Designing a minibinder against a DUF4376 protein

The target is a DUF4376 domain-containing protein from Hyphomicrobiales, and the sequence used may cover just one domain of it.

Target sequence: MADRQTLLAWAASTRQAKQVSGFTFNGMRIETDPESRGVLTGAYVLAKDNPSFSIPNWKVDDGHYVTLNRETILAVGDAVTAFVQACFDKNREVDDRIASGEITTREQIIAAFEEI

Starting binder, 93 residues: SSLFYELFKEIGVDEEIIERAFAFFPELEDEIGESVYEDFPELIERLLQKAKTEGYREAAREFKEVARQVDDEEKRFKLRGLSGVLLAIARLS

Modelled complex:
């Protein structure tokens, strides 16, 4: 049986991996590595501040380009923020369940983060 | 505000820009940021000064490259967070 410190470290590591794994939002694959989030943060703030802001020629595939409009940029940014928050919320839940003895294995930790 | 918030302010980044960029990077909150700085104080100071003198995108690139050389997964994760924040600041500056 892994001790509490080991389980807490596994929870933190699993949260970090989930946080940067990306996710699907409205059929779109959204990358969540720190650099992608940095780029998105900039676009989000500009979209918030400029009612006509959009990103032309956003490459979605080889030879396929779209205009990423203001509404979509804001929705994606909000979804990314919610996804990252969900990762931290789940980490807190897992830590509490480790403390109560409900979670005792790495497999249980992994399964908990798959719920996101 | 976090340690990195104060460091970015010291190198001349506008407070509003720092606040908006950090909203997307909870992994750099006070305690976490302090532990990363304690591990790499001279490196972080040098790279932030480079951001001031050579540009935020150049500094972000170097943070990412240095992070690849760090063995500890958690410290590497946090250093990459700094790269992300610098890219956000670059866009907003």
């Amino acid at each position: 049986m892994a001790d509490r410190q080991t389980l807490l470290a596994w929870a933190a590591s699993t949260r970090q991996a989930k946080q940067v794994s990306g996710f699907t939002f409205n059929g779109m694959r959204i990358e969540t590595d720190p650099e992608s989030r940095g780029v998105l943060t900039g676009a989000y703030v500009l979209a918030k501040d400029n009612p006509s802001f959009s990103i032309p020629n956003w490459k979605v595939d080889d030879g396929h380009y779209v205009t990423l409009n203001r509404e979509t940029i804001l929705a994606v940014g909000d979804a990314v923020t919610a996804f990252v928050q969900a990762c931290f919320d789940k980490n807190r839940e897992v830590d509490d369940r480790i403390a109560s003895g409900e979670i005792t294995t790495r497999e249980q930790i992994i399964a908990a983060f798959e719920e996101i | 505000s976090s340690l990195f918030y104060e460091l970015f302010k010291e190198i001349g980044v506008d407070e509003e820009i720092i606040e908006r960029a950090f909203a997307f990077f909870p992994e750099l909150e006070d305690e976490i940021g302090e532990s990363v700085y304690e591990d790499f104080p001279e490196l972080i100071e040098r790279l932030l000064q480079k951001a001031k003198t050579e540009g935020y995108r150049e500094a972000a690139r170097e943070f990412k490259e240095v992070a690849r050389q760090v063995d500890d997964e958690e410290k590497r994760f946090k250093l990459r967070g700094l790269s992300g924040v610098l890219l956000a600041i670059a866009r907003l500056s």

The site is mostly helical. On the target, P34, G38, T41, G42, Y44, V45 and L46 offer a largely nonpolar surface, with the charged E35, R37 and D49 alongside. R15, Q16, Q19, V20 and F88 also contribute.

All structures and changes in binding described here are predicted by computation, and none is measured. Each mutant is compared with the parent, meaning the best design up to that point. Substitutions are always in the binder.

1. In helix 6 of the binder, E73 hydrogen-bonds to the target's S13. What does E73H do?

Prediction: The mutant ranks higher and becomes the parent. The histidine only grazes the target's S13 and Q16, so the contacts do not explain the gain.

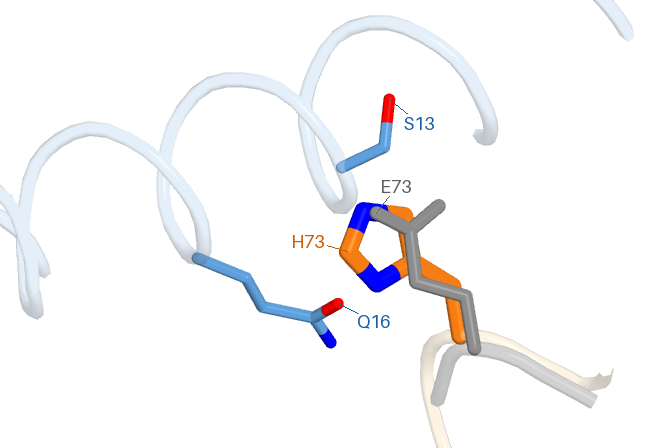
E73H beside the target's S13 and Q16, with the old side chain gray, the new one orange and target residues blue. Throughout, dashed lines are the polar contacts of just the one model drawn; the description keeps to bonds found in a majority of the models.

2. L92, near the end of binder helix 6, rests against the target's G42 and V45. How does L92I compare?

Prediction: It is expected to improve binding and is carried forward. Isoleucine keeps both contacts. Elsewhere, binder H73 settles against target Q16, while binder R80 lies less closely against target E35. Branching nearer the backbone may suit this shallow surface.

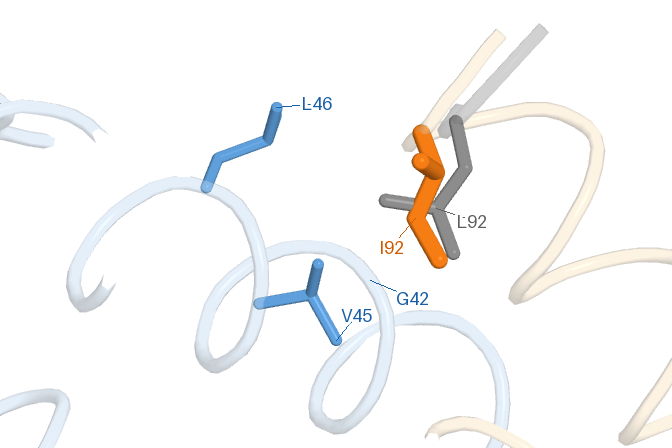
L92I with the target's G42, V45 and L46.

3. F25, in the binder loop between helices 2 and 3, lies against the target's P34, R37 and G38. What follows from F25D?

Prediction: This mutant ranks far lower. Aspartate forms a salt bridge with target R37 but gives up the ring's packing, and the binder loses contacts with target Q16 and Q19. One charge pair apparently cannot replace a broad nonpolar surface.

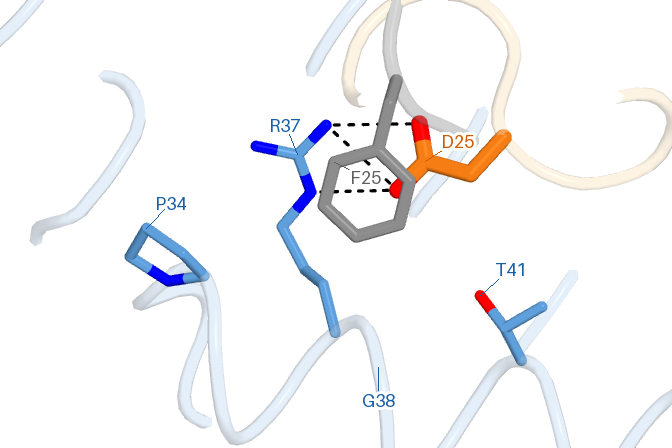
F25D with the target's P34, R37, G38 and T41.

4. How does the neutral substitution F25N fare, replacing the same ring over the target's P34, R37 and G38?

Prediction: It too is predicted to impair binding greatly. Asparagine makes only glancing contact with target R37 and T41, and contacts with target S13, Q16 and Q19 are lost. Charge alone is therefore unlikely to explain the aspartate result, since both residues are small and polar.

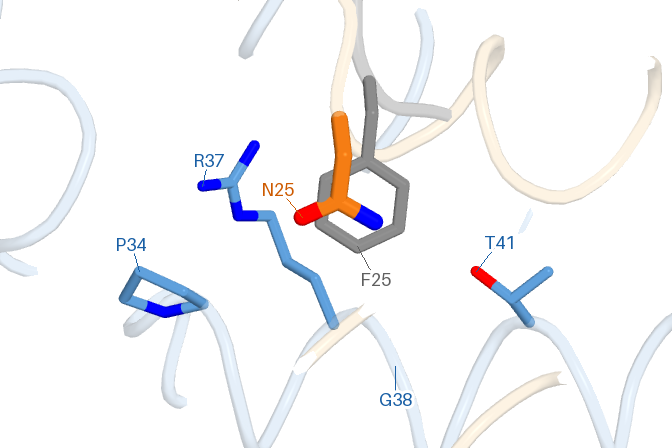
F25N with the target's P34, R37, G38 and T41.

5. R80, in binder helix 6, leans on the target's P34 and forms a salt bridge with its E35. What is the effect of R80V?

Prediction: The mutant falls far below the parent, and no reliable bound arrangement emerges. Valine has neither the reach nor the charge to pair with glutamate and is less suited to a helix, any of which could matter.

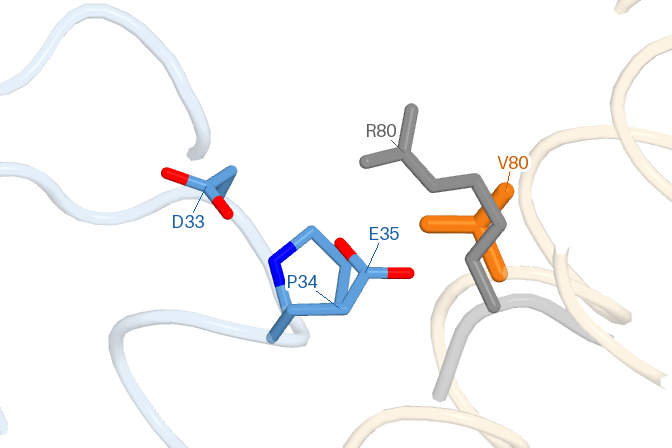
R80V laid onto the parent's pose, with the target's D33, P34 and E35.

6. F77, also in binder helix 6, covers the target's Q16, Q19 and V20. What happens with F77R?

Prediction: The mutant ranks lower. Arginine touches and hydrogen-bonds to target Q16 but sits near the like-charged target R15. Binder E31 gains a salt bridge to that R15, while binder H73 loses its contacts. Repulsion and lost nonpolar packing probably outweigh the new bonds.

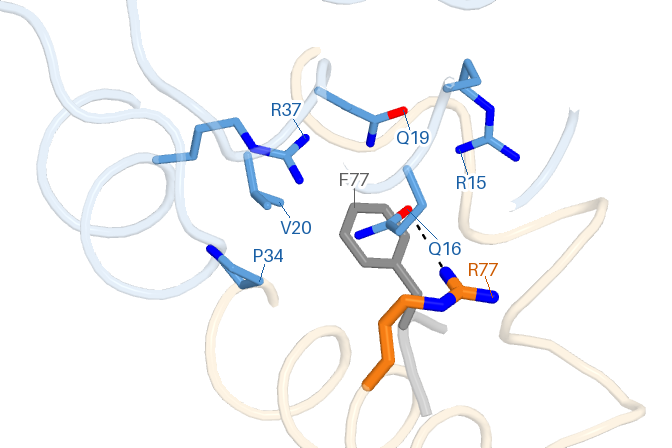
F77R with the target's R15, Q16, Q19, V20, P34 and R37.

7. Back in the binder loop, F25 spans the target's P34, R37 and G38. What does F25A give?

Prediction: A large drop in rank, with no dependable placement on the target. Alanine is nonpolar but tiny. Taken with aspartate and asparagine, it suggests that this position needs bulk, and that avoiding polarity is not enough.

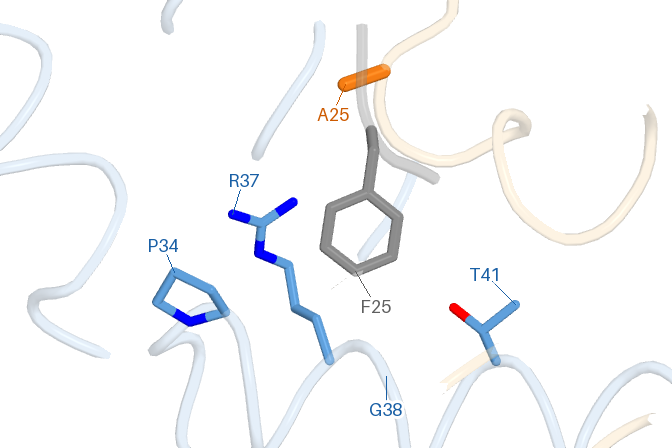
F25A laid onto the parent's pose, with the target's P34, R37, G38 and T41.

8. E27, in binder helix 3, hydrogen-bonds to the target's Q19, forms a salt bridge with its R37 and touches its F88. How does the charge reversal E27K fare?

Prediction: It is predicted to impair binding severely, and the bound arrangement is too uncertain to read contacts from. A likely cause is that lysine brings a positive charge toward target R37.

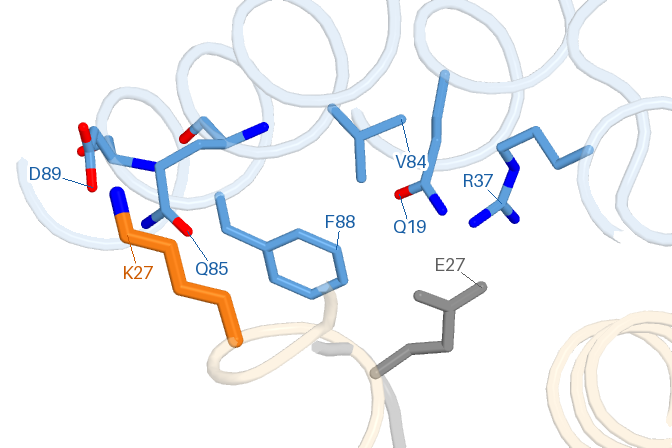
E27K laid onto the parent's pose, with target residues including Q19, R37 and F88.

9. K64, in binder helix 5, lies against the target's E35. What comes of the conservative substitution K64R?

Prediction: The mutant ranks below the parent, which stays. Arginine keeps both the positive charge and the contact with target E35, so the contacts offer no reason for the loss.

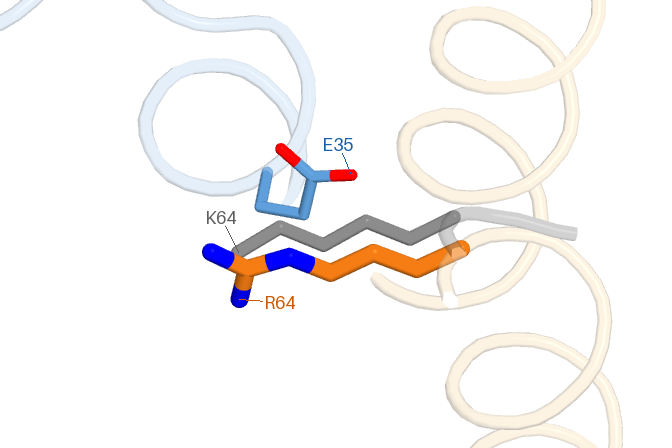
K64R with the target's E35.

10. G81, in binder helix 6, just brushes the target's P34. What does G81S change?

Prediction: The mutant ranks higher and is the new parent. Serine also only brushes P34, but binder F77 now reaches that proline, while binder H73 and S83 lose contact with target S13 and E35, respectively. The benefit may be indirect, since replacing a flexible glycine often steadies a helix.

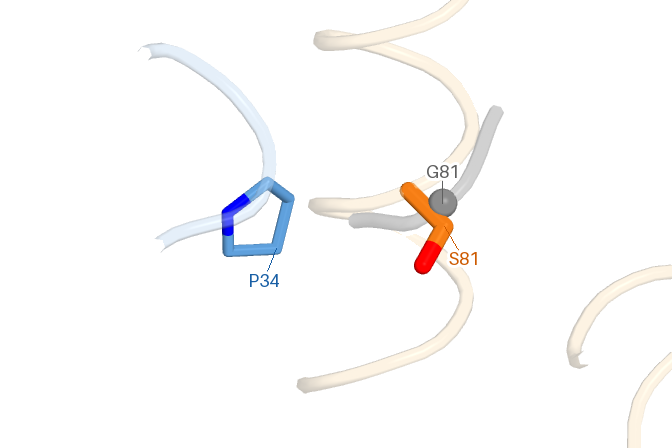
G81S with the target's P34.

11. F24, in binder helix 2, rests on the target's T41, Y44 and G77, and its backbone hydrogen-bonds to target R37. How does F24H compare?

Prediction: The rank is about the same, and the parent is kept. Histidine preserves the backbone bond and the T41 and Y44 contacts, and adds a hydrogen bond to target T81. That may offset lost contacts with target G77, P34, V84 and F88.

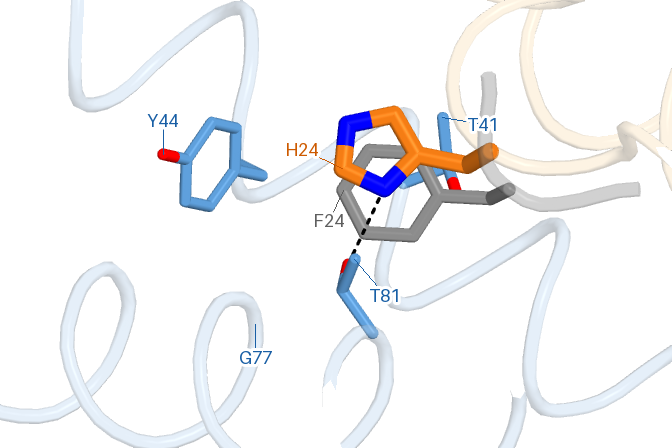
F24H with the target's T41, Y44, G77 and T81.

12. With S81 in the binder, F77 touches the target's P34 as well as Q16, Q19 and V20. What does F77R do in this parent?

Prediction: The mutant ranks far lower. Arginine still touches target Q16, but without a hydrogen bond, and lies near two positive target residues, R15 and R37. The steeper fall may reflect added repulsion and the loss of a ring that now covers more surface.

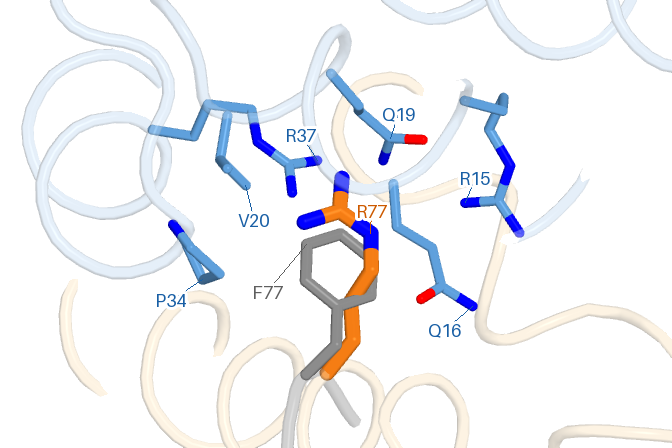
F77R in the S81 parent, with the target's R15, Q16, Q19, V20, P34 and R37.

13. I92, in binder helix 6, sits against the target's G42 and V45. What is the result of I92F?

Prediction: Modelled binding is greatly impaired. Phenylalanine touches only V45, while binder R91 loses target A43 and binder F77 loses target P34. The ring is probably too bulky to sit where leucine and isoleucine do, and may displace the helix.

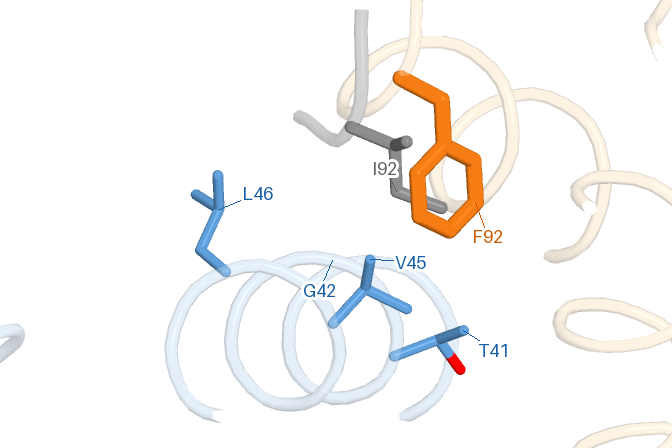
I92F with the target's T41, G42, V45 and L46.

14. L87, in binder helix 6, contacts the target's E35. How does L87F fare?

Prediction: It ranks lower. The ring keeps that contact, and binder E31 gains bonds to target R15 and Q16. However, binder F77, R91 and I92 lose target P34, A43 and G42, respectively. Extra bulk again seems to unseat this helix.

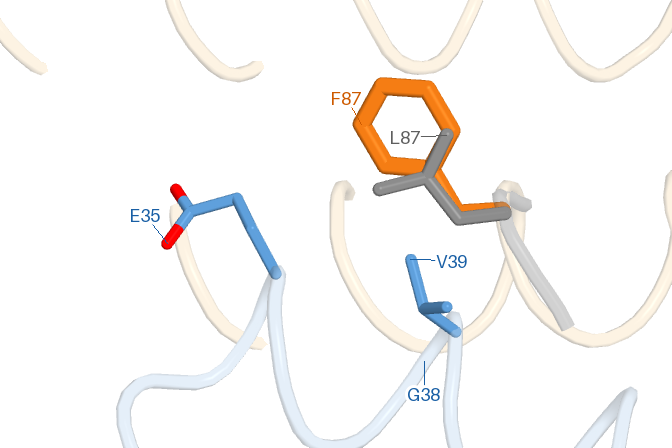
L87F with the target's E35, G38 and V39.

15. R20, in binder helix 2, touches the target's V45 and forms a salt bridge with its D49, while binder F25 covers target P34, R37 and G38. What do R20K and F25W do together?

Prediction: The pair is predicted to improve binding, and both substitutions enter the parent. Lysine keeps the arginine's contacts, and tryptophan lies on target R37 and G38. Binder E31 gains bonds to target R15 and Q16, and binder R91 reaches target L46, though contacts with target G77, V84 and F88 are lost from binder F24 and P26. A large ring fits the apparent need for bulk at position 25, but neither substitution is tested alone, so neither can take the credit.

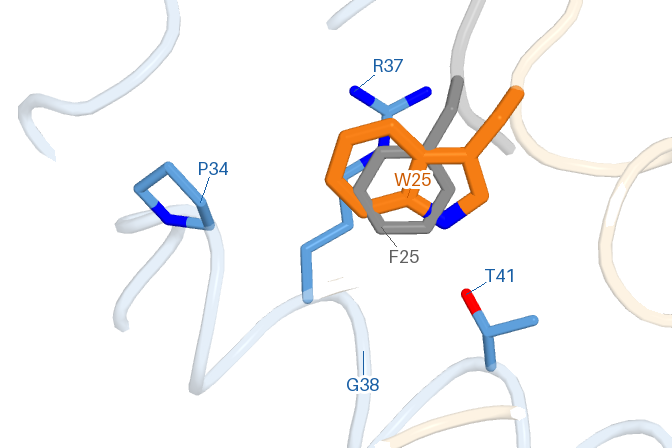
F25W with the target's P34, R37, G38 and T41.

16. S81, in binder helix 6, makes only light contact with the target's P34. What happens on reverting it with S81G?

Prediction: The mutant ranks far lower, so serine stays. Glycine grazes P34 just as serine does, and binder E31 loses its hydrogen bond to target Q16. Serine is now favored in two backgrounds, plausibly through the helix's stability or position.

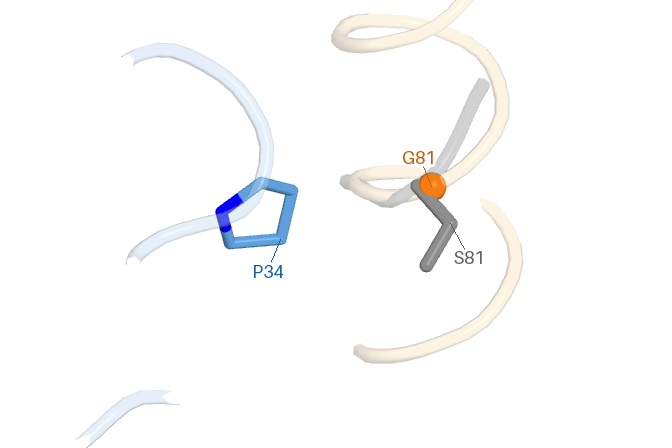
S81G with the target's P34.

17. Binder E27 still bonds to the target's Q19 and R37 and touches its F88. What is the effect of E27H?

Prediction: The rank is essentially unchanged, and the parent is retained. Histidine keeps the F88 contact and hydrogen-bonds to target Q85. Binder E31 leaves target R15 and Q16 to take over the bonds to Q19 and R37, and binder D30 also meets F88. This handover may explain why a mostly neutral histidine is tolerated where a positive lysine is not.

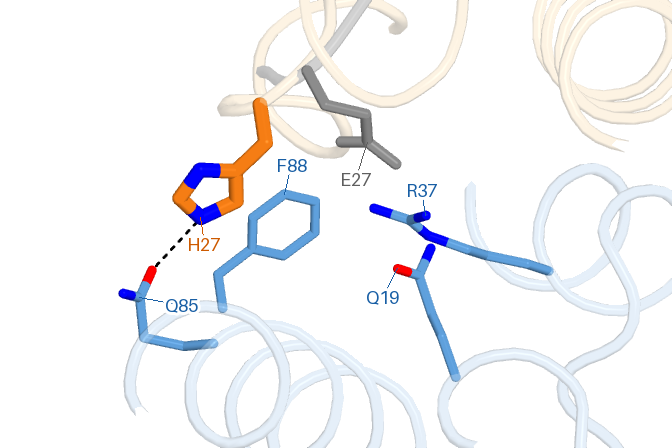
E27H with the target's Q19, R37, Q85 and F88.

The best design overall is mutant 15, carrying R20K, F25W, E73H, G81S and L92I. It ranks far higher than the starting binder, and its interface is predicted with confidence.

Final binder: SSLFYELFKEIGVDEEIIEKAFAFWPELEDEIGESVYEDFPELIERLLQKAKTEGYREAAREFKEVARQVDDHEKRFKLRSLSGVLLAIARIS

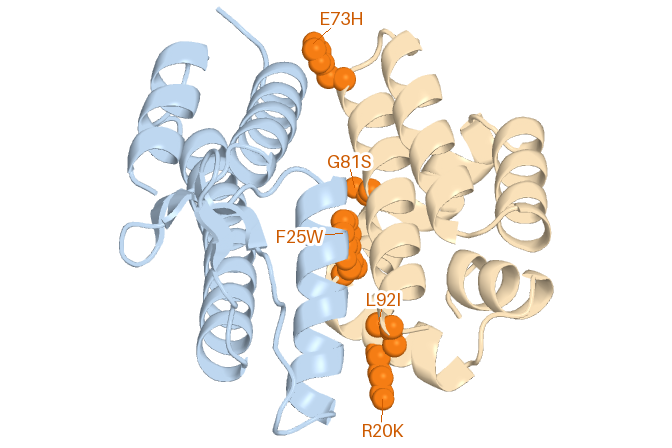
The final complex, with the target pale blue, the binder pale orange and side chains that differ from the start as orange spheres.

For this target, the predictions favor a large aromatic residue at binder position 25, over target R37 and G38, and phenylalanine at 77, against target Q16 and V20. Position 24 accepts either phenylalanine or histidine against target T41 and Y44. Along binder helix 6, they favor leucine at 87, isoleucine at 92 and serine over glycine at 81. A88 and R91, which are never varied, complete that face against the target's helix from G38 to L46. Histidine is preferred to glutamate at 73, though it is not among the final design's main contacts.

The favored charges complement the target's: binder R80 and K64 by target E35, a positive residue at binder position 20 for target D49, and an acid at 27 or 31 for target R37. The predictions argue against small side chains at binder position 25, valine at 80, arginine at 64, phenylalanine at 87 or 92, and positive charge at 27 or 77, close to the target's arginines.